# Substitutions in a nanobody directed at a glycosyltransferase family 2 protein

The target was a glycosyltransferase family 2 protein from Lactobacillus delbrueckii.

Target sequence: MIYSMEKDAMSMNEKVSVIIPFYNSKEYLRASIIQLQKQSYSNIELLLLDDGSTDGGEAEIEDLIDNKIVFYYCLPHQGVSAARNKGIEEASVVS

Starting nanobody, numbered sequentially rather than by an antibody scheme: DVQLQASGGGSVQAGGSLRLSCVASQNIANFKSMGWYRQVPGSQRERVALIRGDSTEYAGSVEGRFTISRDNAKNSIYLQMNNLKPEDSAVYYCRAIPYRMYWGQGTQVTVSS

The predicted pose of the binder on its target:
Amino acid sequence: MIYSMEKDAMSMNEKVSVIIPFYNSKEYLRASIIQLQKQSYSNIELLLLDDGSTDGGEAEIEDLIDNKIVFYYCLPHQGVSAARNKGIEEASVVS
Amino acid sequence: DVQLQASGGGSVQAGGSLRLSCVASQNIANFKSMGWYRQVPGSQRERVALIRGDSTEYAGSVEGRFTISRDNAKNSIYLQMNNLKPEDSAVYYCRAIPYRMYWGQGTQVTVSS
């Protein structure tokens, strides 16, 4: 009983929001996202926080943005800490 | 939320022209980018043309034949498609990036030989 309930409760509580701030990472971004999707359990969400990139990297991943599992946020360039904090804020909304 | 309404599709013979329009529900002047994409059934959506600030990009297969333009006063972008070929037949989608990435409903383009 206890092991079954704990397993089911852990399964229901395993929704994870992965916050991915990035800046001018066009060459690595797509591969990183695809690798995360391959390694992830079914209850994962990816929040991509674009810290004001100018390299057009969002075009390399636009087909992956479904607004259900993978989300994209375009931010002014204010540094990785600001982008991560915005990601935490958005994770509370989508969850 | 931003809503995007694409229109201007239709049927045309090879060598013909069409002009697509996409109207946004809000001001587009500060959008990071807007663009046109196309998809045939069973294939991935591919980028056709993109406006980012004052610069434009085109897929190699349409360069020289298609022109993307923007009219901020009408909250619209356009795709002028000249010298159309049967392989240009697809559903064409508008995309915008204000804060998040938004897609419009498609408009069908059919080019017959």

All structures and binding effects described here were predicted by computation, and none was measured.

(1) Changing binder arginine 100 to alanine and methionine 101 to leucine, both in CDR3, probably impaired recognition of the target, according to the model. Arg100 had hydrogen-bonded to target Asn67 and rested against Tyr73, while Met101 had contacted target Glu62, Ile65, Asn67 and Tyr72. The mutant could not be placed reliably, and neither substitution could be blamed individually. The starting design remained the baseline.

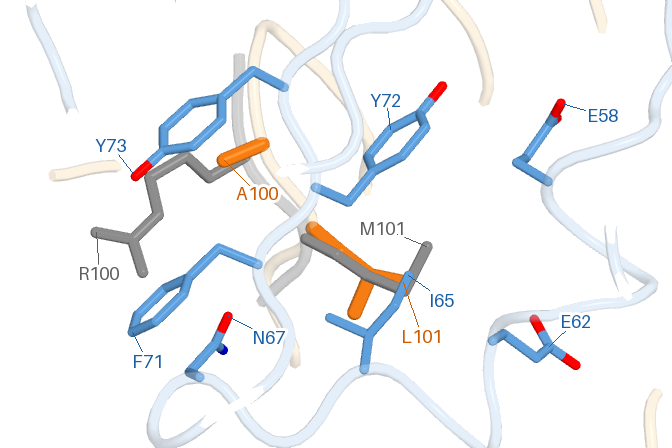
Binder arginine 100 to alanine and methionine 101 to leucine, with old side chains gray, new ones orange, and target residues, including Glu62, Asn67 and Tyr73, blue. Dashes in these pictures mark polar contacts in a single prediction; only those that persist from model to model count as bonds in the text.

(2) Substitution of binder isoleucine 97 to tyrosine, in CDR3, was a large predicted loss for binding. Isoleucine had lain against target Tyr72. The larger ring may not have fitted there, but no dependable complex emerged to show this.

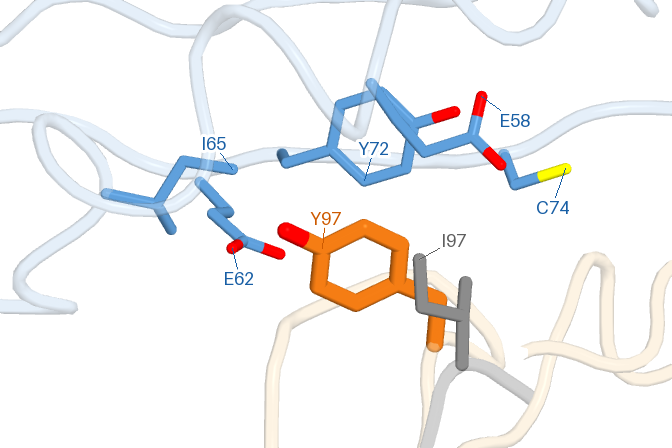
Binder isoleucine 97 to tyrosine, near target Glu58, Glu62 and Tyr72.

(3) Binding was computed for binder methionine 34 to glutamine in CDR1 and proline 98 to alanine in CDR3, which together helped. Before and after, position 34 lacked a stable target contact and position 98 only grazed target Cys74. Binder Met101 lost its backbone hydrogen bond to target Asn67. The contacts did not explain the gain, and neither substitution could be credited alone. Both entered the baseline.

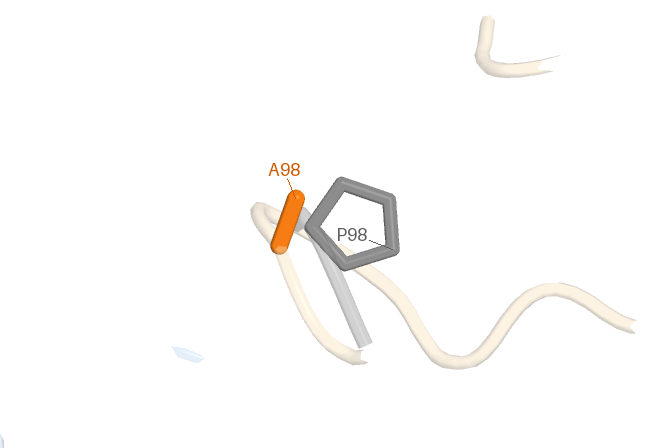
Binder proline 98 to alanine, with no target residue near enough to draw.

(4) Scoring placed binder isoleucine 97 to histidine far below the baseline in predicted binding. Histidine kept the packing against target Glu58 and Tyr72 and added a hydrogen bond to Tyr72. However, binder Lys32 in CDR1 lost its salt bridge to target Asp50, its hydrogen bond to the Ser53 backbone and its packing against Glu58. These losses plausibly outweighed the new bond.

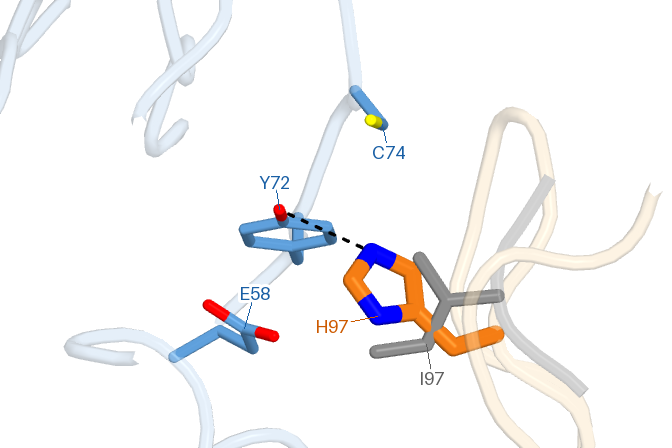
Binder isoleucine 97 to histidine, beside target Glu58, Tyr72 and Cys74.

(5) Per the model, binder arginine 100 to alanine on its own probably weakened recognition. The hydrogen bond to target Asn67 and the packing against Tyr73 disappeared, leaving a marginal contact with Tyr72. A methyl group was apparently too short to reach either former partner.

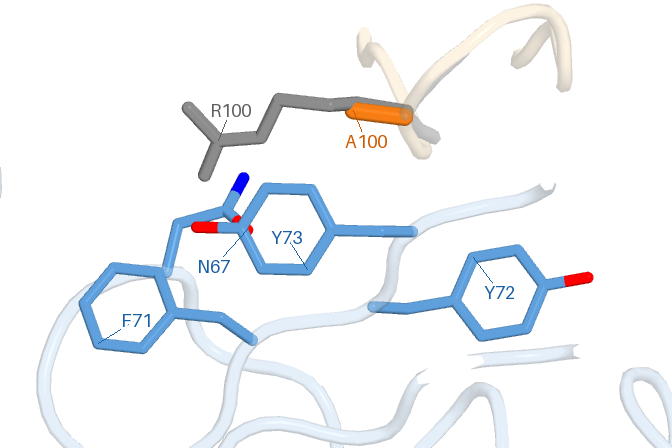
Binder arginine 100 to alanine, with target Asn67, Tyr72 and Tyr73.

(6) Changing binder tyrosine 99 to isoleucine, in CDR3, was a major loss for modelled binding. Tyrosine had packed against target Tyr73, Leu75, Lys86 and Glu90 and hydrogen-bonded to Glu90. Isoleucine retained only the backbone-to-backbone hydrogen bond with target Cys74, suggesting that a short, branched side chain could not span this surface. Binder Ile97 also lost contact with target Glu58, as did binder Arg100 with target Asn67.

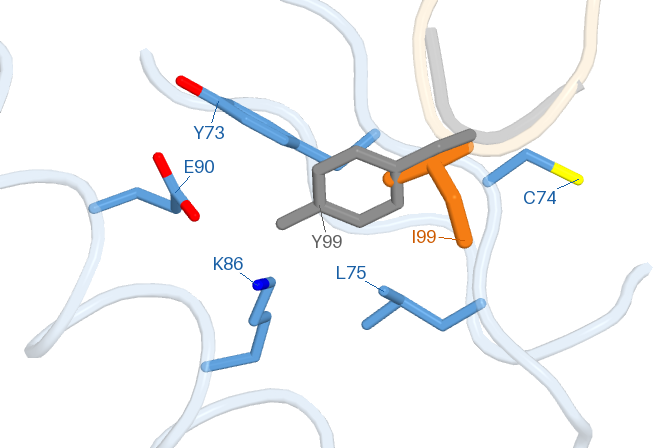
Binder tyrosine 99 to isoleucine, facing target Tyr73, Cys74, Lys86 and Glu90.

(7) Binding was evaluated for binder methionine 101 to leucine alone, which neither helped nor hurt in the prediction. Methionine had touched target Glu62, Ile65 and Tyr72, whereas the shorter leucine reached only Glu62. The smaller footprint carried no evident cost, but the substitution was not adopted in this baseline.

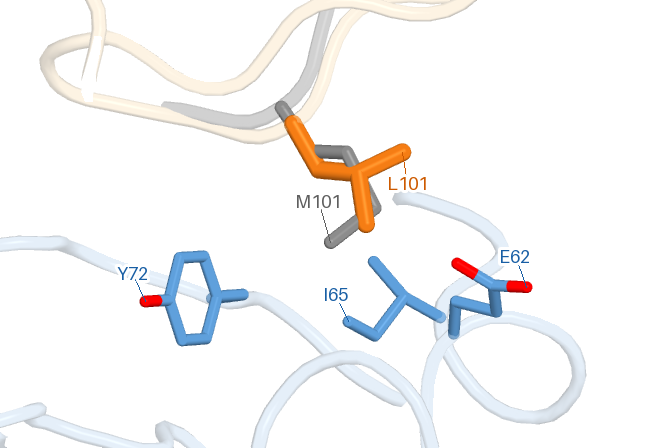
Binder methionine 101 to leucine, near target Glu62, Ile65 and Tyr72.

(8) Scored against the target, binder tyrosine 99 to methionine fell far below the baseline in predicted binding. Only the backbone bond to target Cys74 survived at this position, so a flexible chain apparently could not replace the ring and its hydroxyl. Binder Lys32 gained a hydrogen bond to target Tyr72, while binder Arg100 lost its bond to target Asn67.

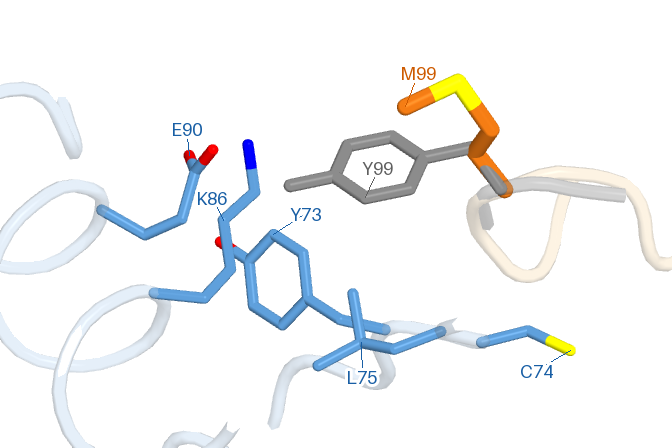
Binder tyrosine 99 to methionine, with target Tyr73, Cys74, Leu75 and Glu90.

(9) The model indicated that binder alanine 98 to asparagine probably impaired recognition. Both residues merely brushed target Cys74. Binder Lys32 exchanged its packing against target Glu58 for a hydrogen bond to Tyr72, and binder Met101 regained its backbone bond to target Asn67. These mixed changes offered no clear explanation.

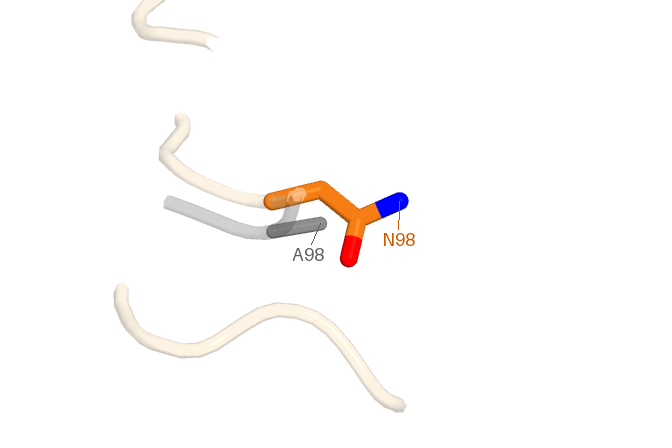
Binder alanine 98 to asparagine, with no target residue within drawing range.

(10) Substitution of binder tyrosine 99 to leucine was a large computed loss for binding. The backbone bond to target Cys74 persisted, but the side-chain contacts vanished, along with the bond from binder Arg100 to target Asn67. Isoleucine, methionine and leucine thus behaved alike, implying that hydrophobicity alone was insufficient. They did not separate the value of the ring from that of its hydroxyl.

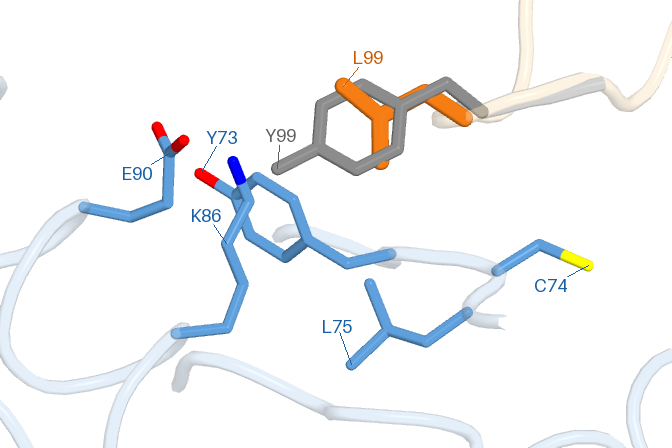
Binder tyrosine 99 to leucine, beside target Tyr73, Cys74, Lys86 and Glu90.

(11) Binding was modelled for binder arginine 95 to tyrosine, in CDR3, which helped. A salt bridge to target Glu62 gave way to a hydrogen bond and packing with the same residue. Binder Tyr37 and Ile97 gained packing against target Asp63 and Glu62, respectively, and binder Arg47 gained a hydrogen bond to the backbone of target Ala59. Binder Tyr99 lost contact with target Leu75, and binder Arg100 with target Asn67. Because framework Arg47 already paired with Glu62, a ring that both packed and donated a hydrogen bond may have been worth more than another positive charge. This mutant became the baseline.

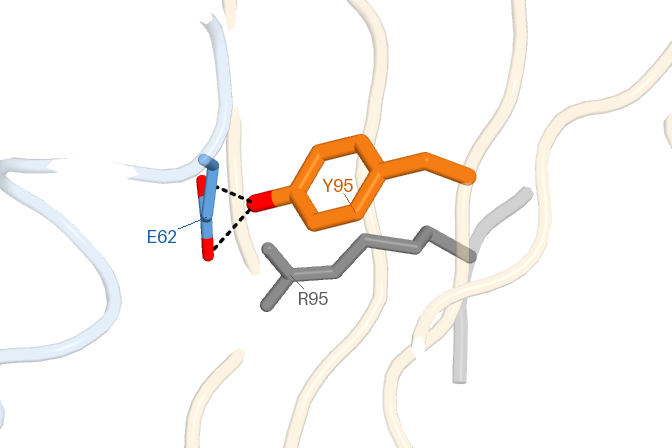
Binder arginine 95 to tyrosine, next to target Glu62.

(12) Scoring of binder methionine 101 to leucine, now alongside Tyr95, placed its predicted binding above the baseline. Like methionine, leucine packed against target Glu62, Ile65 and Tyr72 and bonded through its backbone to Asn67, so the contacts alone did not explain the gain. Since the substitution had been neutral in mutant 7, binder Tyr95 may have reshaped the site to suit a branched side chain. Leu101 was carried forward.

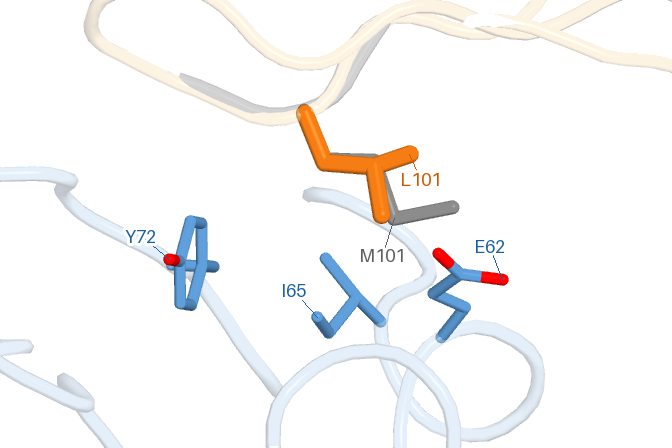
Binder methionine 101 to leucine, among target Glu62, Ile65 and Tyr72.

(13) Per the model, binder arginine 100 to lysine probably left recognition intact. Lysine still lay against target Tyr73 but lacked the hydrogen bond to Asn67, which arginine had recovered in this baseline. That bond therefore appeared dispensable. Arg100 was retained.

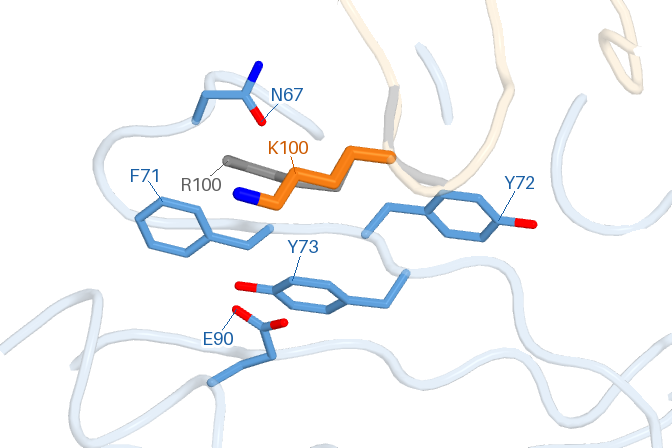
Binder arginine 100 to lysine, with target Asn67, Tyr73 and Glu90.

(14) Changing binder isoleucine 97 to arginine was a predicted loss for binding. Arginine formed a salt bridge with target Glu58 and a hydrogen bond with Tyr72 but no longer packed against Glu62. Binder Gln44 also gained a hydrogen bond to target Arg30. Meanwhile, binder Lys32 lost its salt bridges to target Asp50 and Glu58 and its packing against the latter, suggesting that the new cation competed with an existing one.

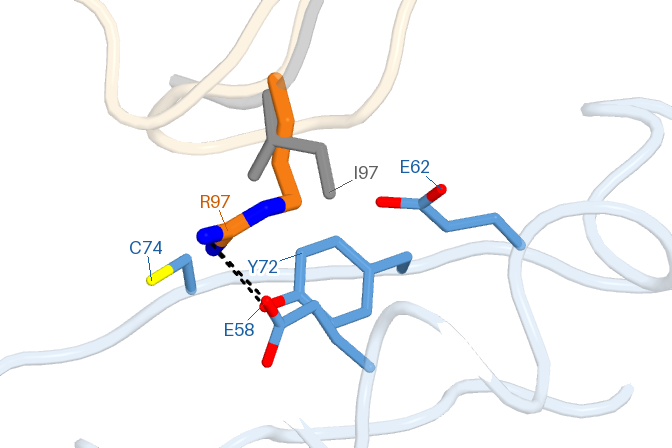
Binder isoleucine 97 to arginine, near target Glu58, Glu62 and Tyr72.

(15) Binding was computed for binder arginine 52 to tyrosine, in CDR2, which hurt. The salt bridge to target Glu58 was reduced to a glancing contact. Unlike binder Tyr95, this tyrosine supplied no hydrogen bond or substantial packing in return for the charge, which probably accounted for the difference.

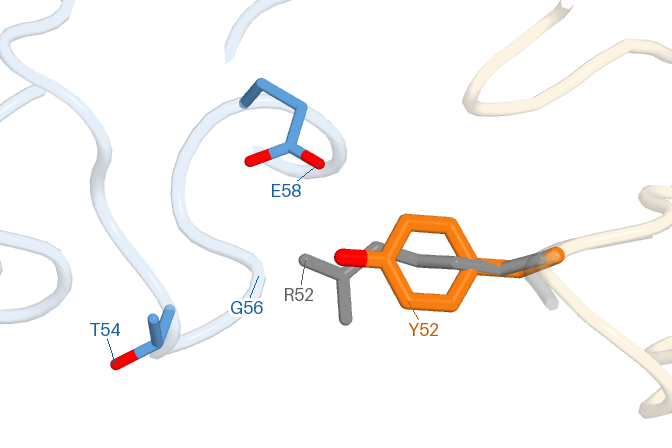
Binder arginine 52 to tyrosine, beside target Thr54, Gly56 and Glu58.

(16) Scoring put binder isoleucine 97 to glutamine far below the baseline in expected binding. Glutamine packed against and hydrogen-bonded to target Tyr72 but gave up Glu58 and Glu62. Binder Lys32 lost its salt bridge to target Asp50 and its packing against Glu58, and binder Leu101 lost contact with target Tyr72. As with histidine and arginine, a polar group here seemed to unsettle the surrounding contacts.

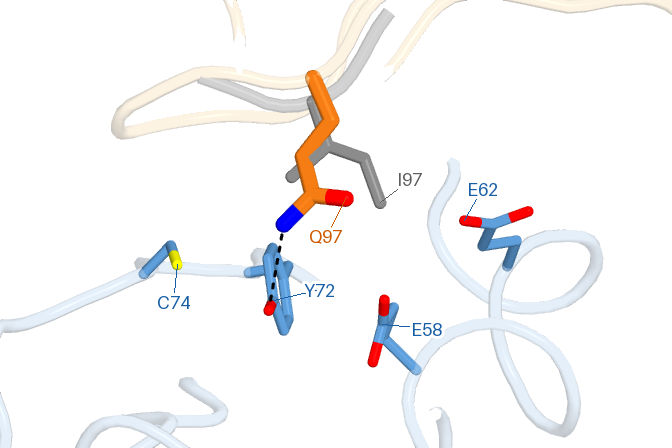
Binder isoleucine 97 to glutamine, with target Glu58, Glu62 and Tyr72.

(17) According to the model, binder arginine 100 to methionine probably preserved recognition. Methionine maintained the packing against target Tyr73 without a charge or a bond to Asn67. Together with the lysine and alanine mutants, this suggested that reaching Tyr73 was what mattered. The baseline was unchanged.

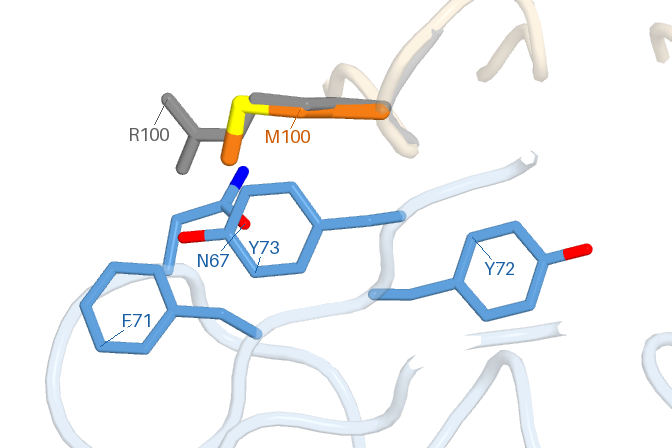
Binder arginine 100 to methionine, near target Asn67, Phe71 and Tyr73.

(18) Reverting binder tyrosine 95 to arginine while changing arginine 100 to alanine was a large loss for predicted binding. Arg95 restored the salt bridge to target Glu62 in place of tyrosine's packing and hydrogen bond, and Ala100 only skimmed target Tyr72 and Tyr73. Binder Ile97 and Leu101 both lost contact with target Glu62, and binder Arg47 with target Ala59. Given mutants 5 and 11, both substitutions probably contributed.

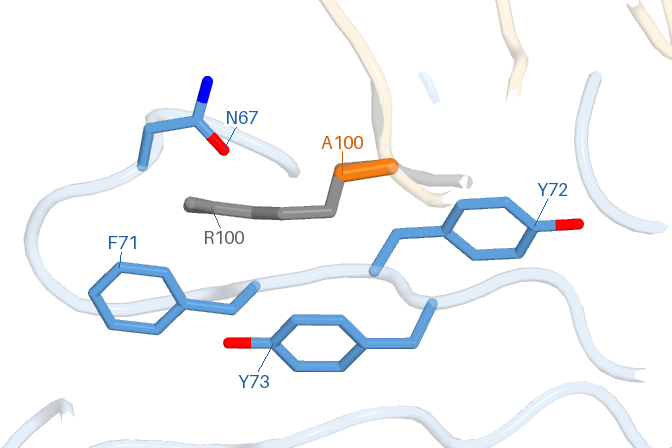
Binder arginine 100 to alanine, beside target Asn67, Tyr72 and Tyr73.

(19) Binding was modelled for binder arginine 52 to histidine with tyrosine 95 to arginine, which together hurt greatly. His52 held no stable contact in place of the salt bridge to target Glu58, and Arg95 again traded packing and a hydrogen bond for a salt bridge to target Glu62. Binder Arg47, Ile97 and Leu101 lost contacts with target Ala59, Glu62 and Ile65, respectively. The share due to histidine was not isolated.

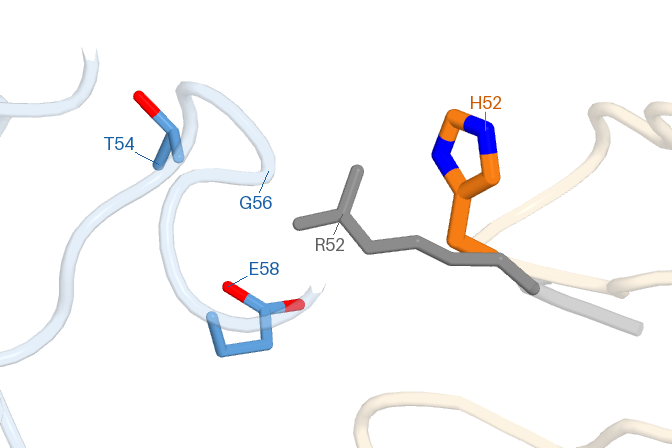
Binder arginine 52 to histidine, with target Thr54, Gly56 and Glu58.

Mutant 12 was the best design overall, with predicted binding far better than at the start and a confidently modelled interface. It carried methionine 34 to glutamine, arginine 95 to tyrosine, proline 98 to alanine and methionine 101 to leucine.

Final sequence: DVQLQASGGGSVQAGGSLRLSCVASQNIANFKSQGWYRQVPGSQRERVALIRGDSTEYAGSVEGRFTISRDNAKNSIYLQMNNLKPEDSAVYYCYAIAYRLYWGQGTQVTVSS

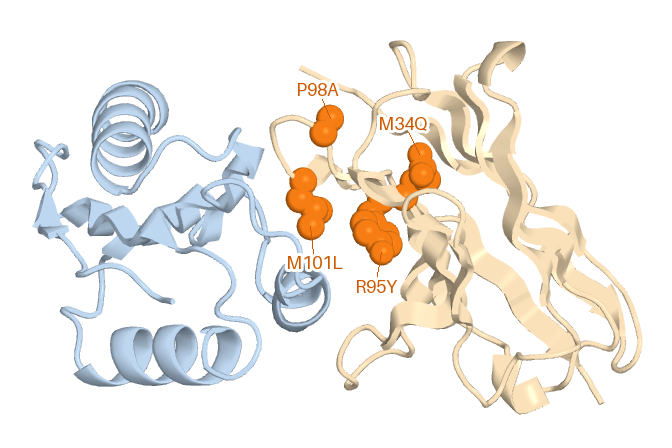
The final complex, with the target pale blue, the binder pale orange and side chains differing from the start shown as orange spheres.

The predictions favored a binder that met the target's acidic residues with well-placed positive charges: Lys32 at target Asp50 and Glu58, Arg52 at Glu58, and Arg47 at Glu62. Of these, only Arg52 was tested by substitution. Binder framework residues Tyr37 and Trp103 added hydrogen bonds to target Glu62 and the Ile65 backbone, respectively.

In CDR3, the predictions favored close packing. This meant tyrosine at 95 against target Glu62, nonpolar isoleucine at 97 against target Glu58, Glu62 and Tyr72, and tyrosine at 99 across target Tyr73, Lys86 and Glu90. Position 100 needed a side chain long enough to reach target Tyr73, charged or not, and leucine was preferred at 101 once Tyr95 was present. Gln34 and Ala98 were favored as a pair, for unclear reasons. The changes to avoid were aliphatic replacements of Tyr99, polar or bulky replacements of Ile97, alanine at 100, asparagine at 98 and removal of the Arg52 salt bridge.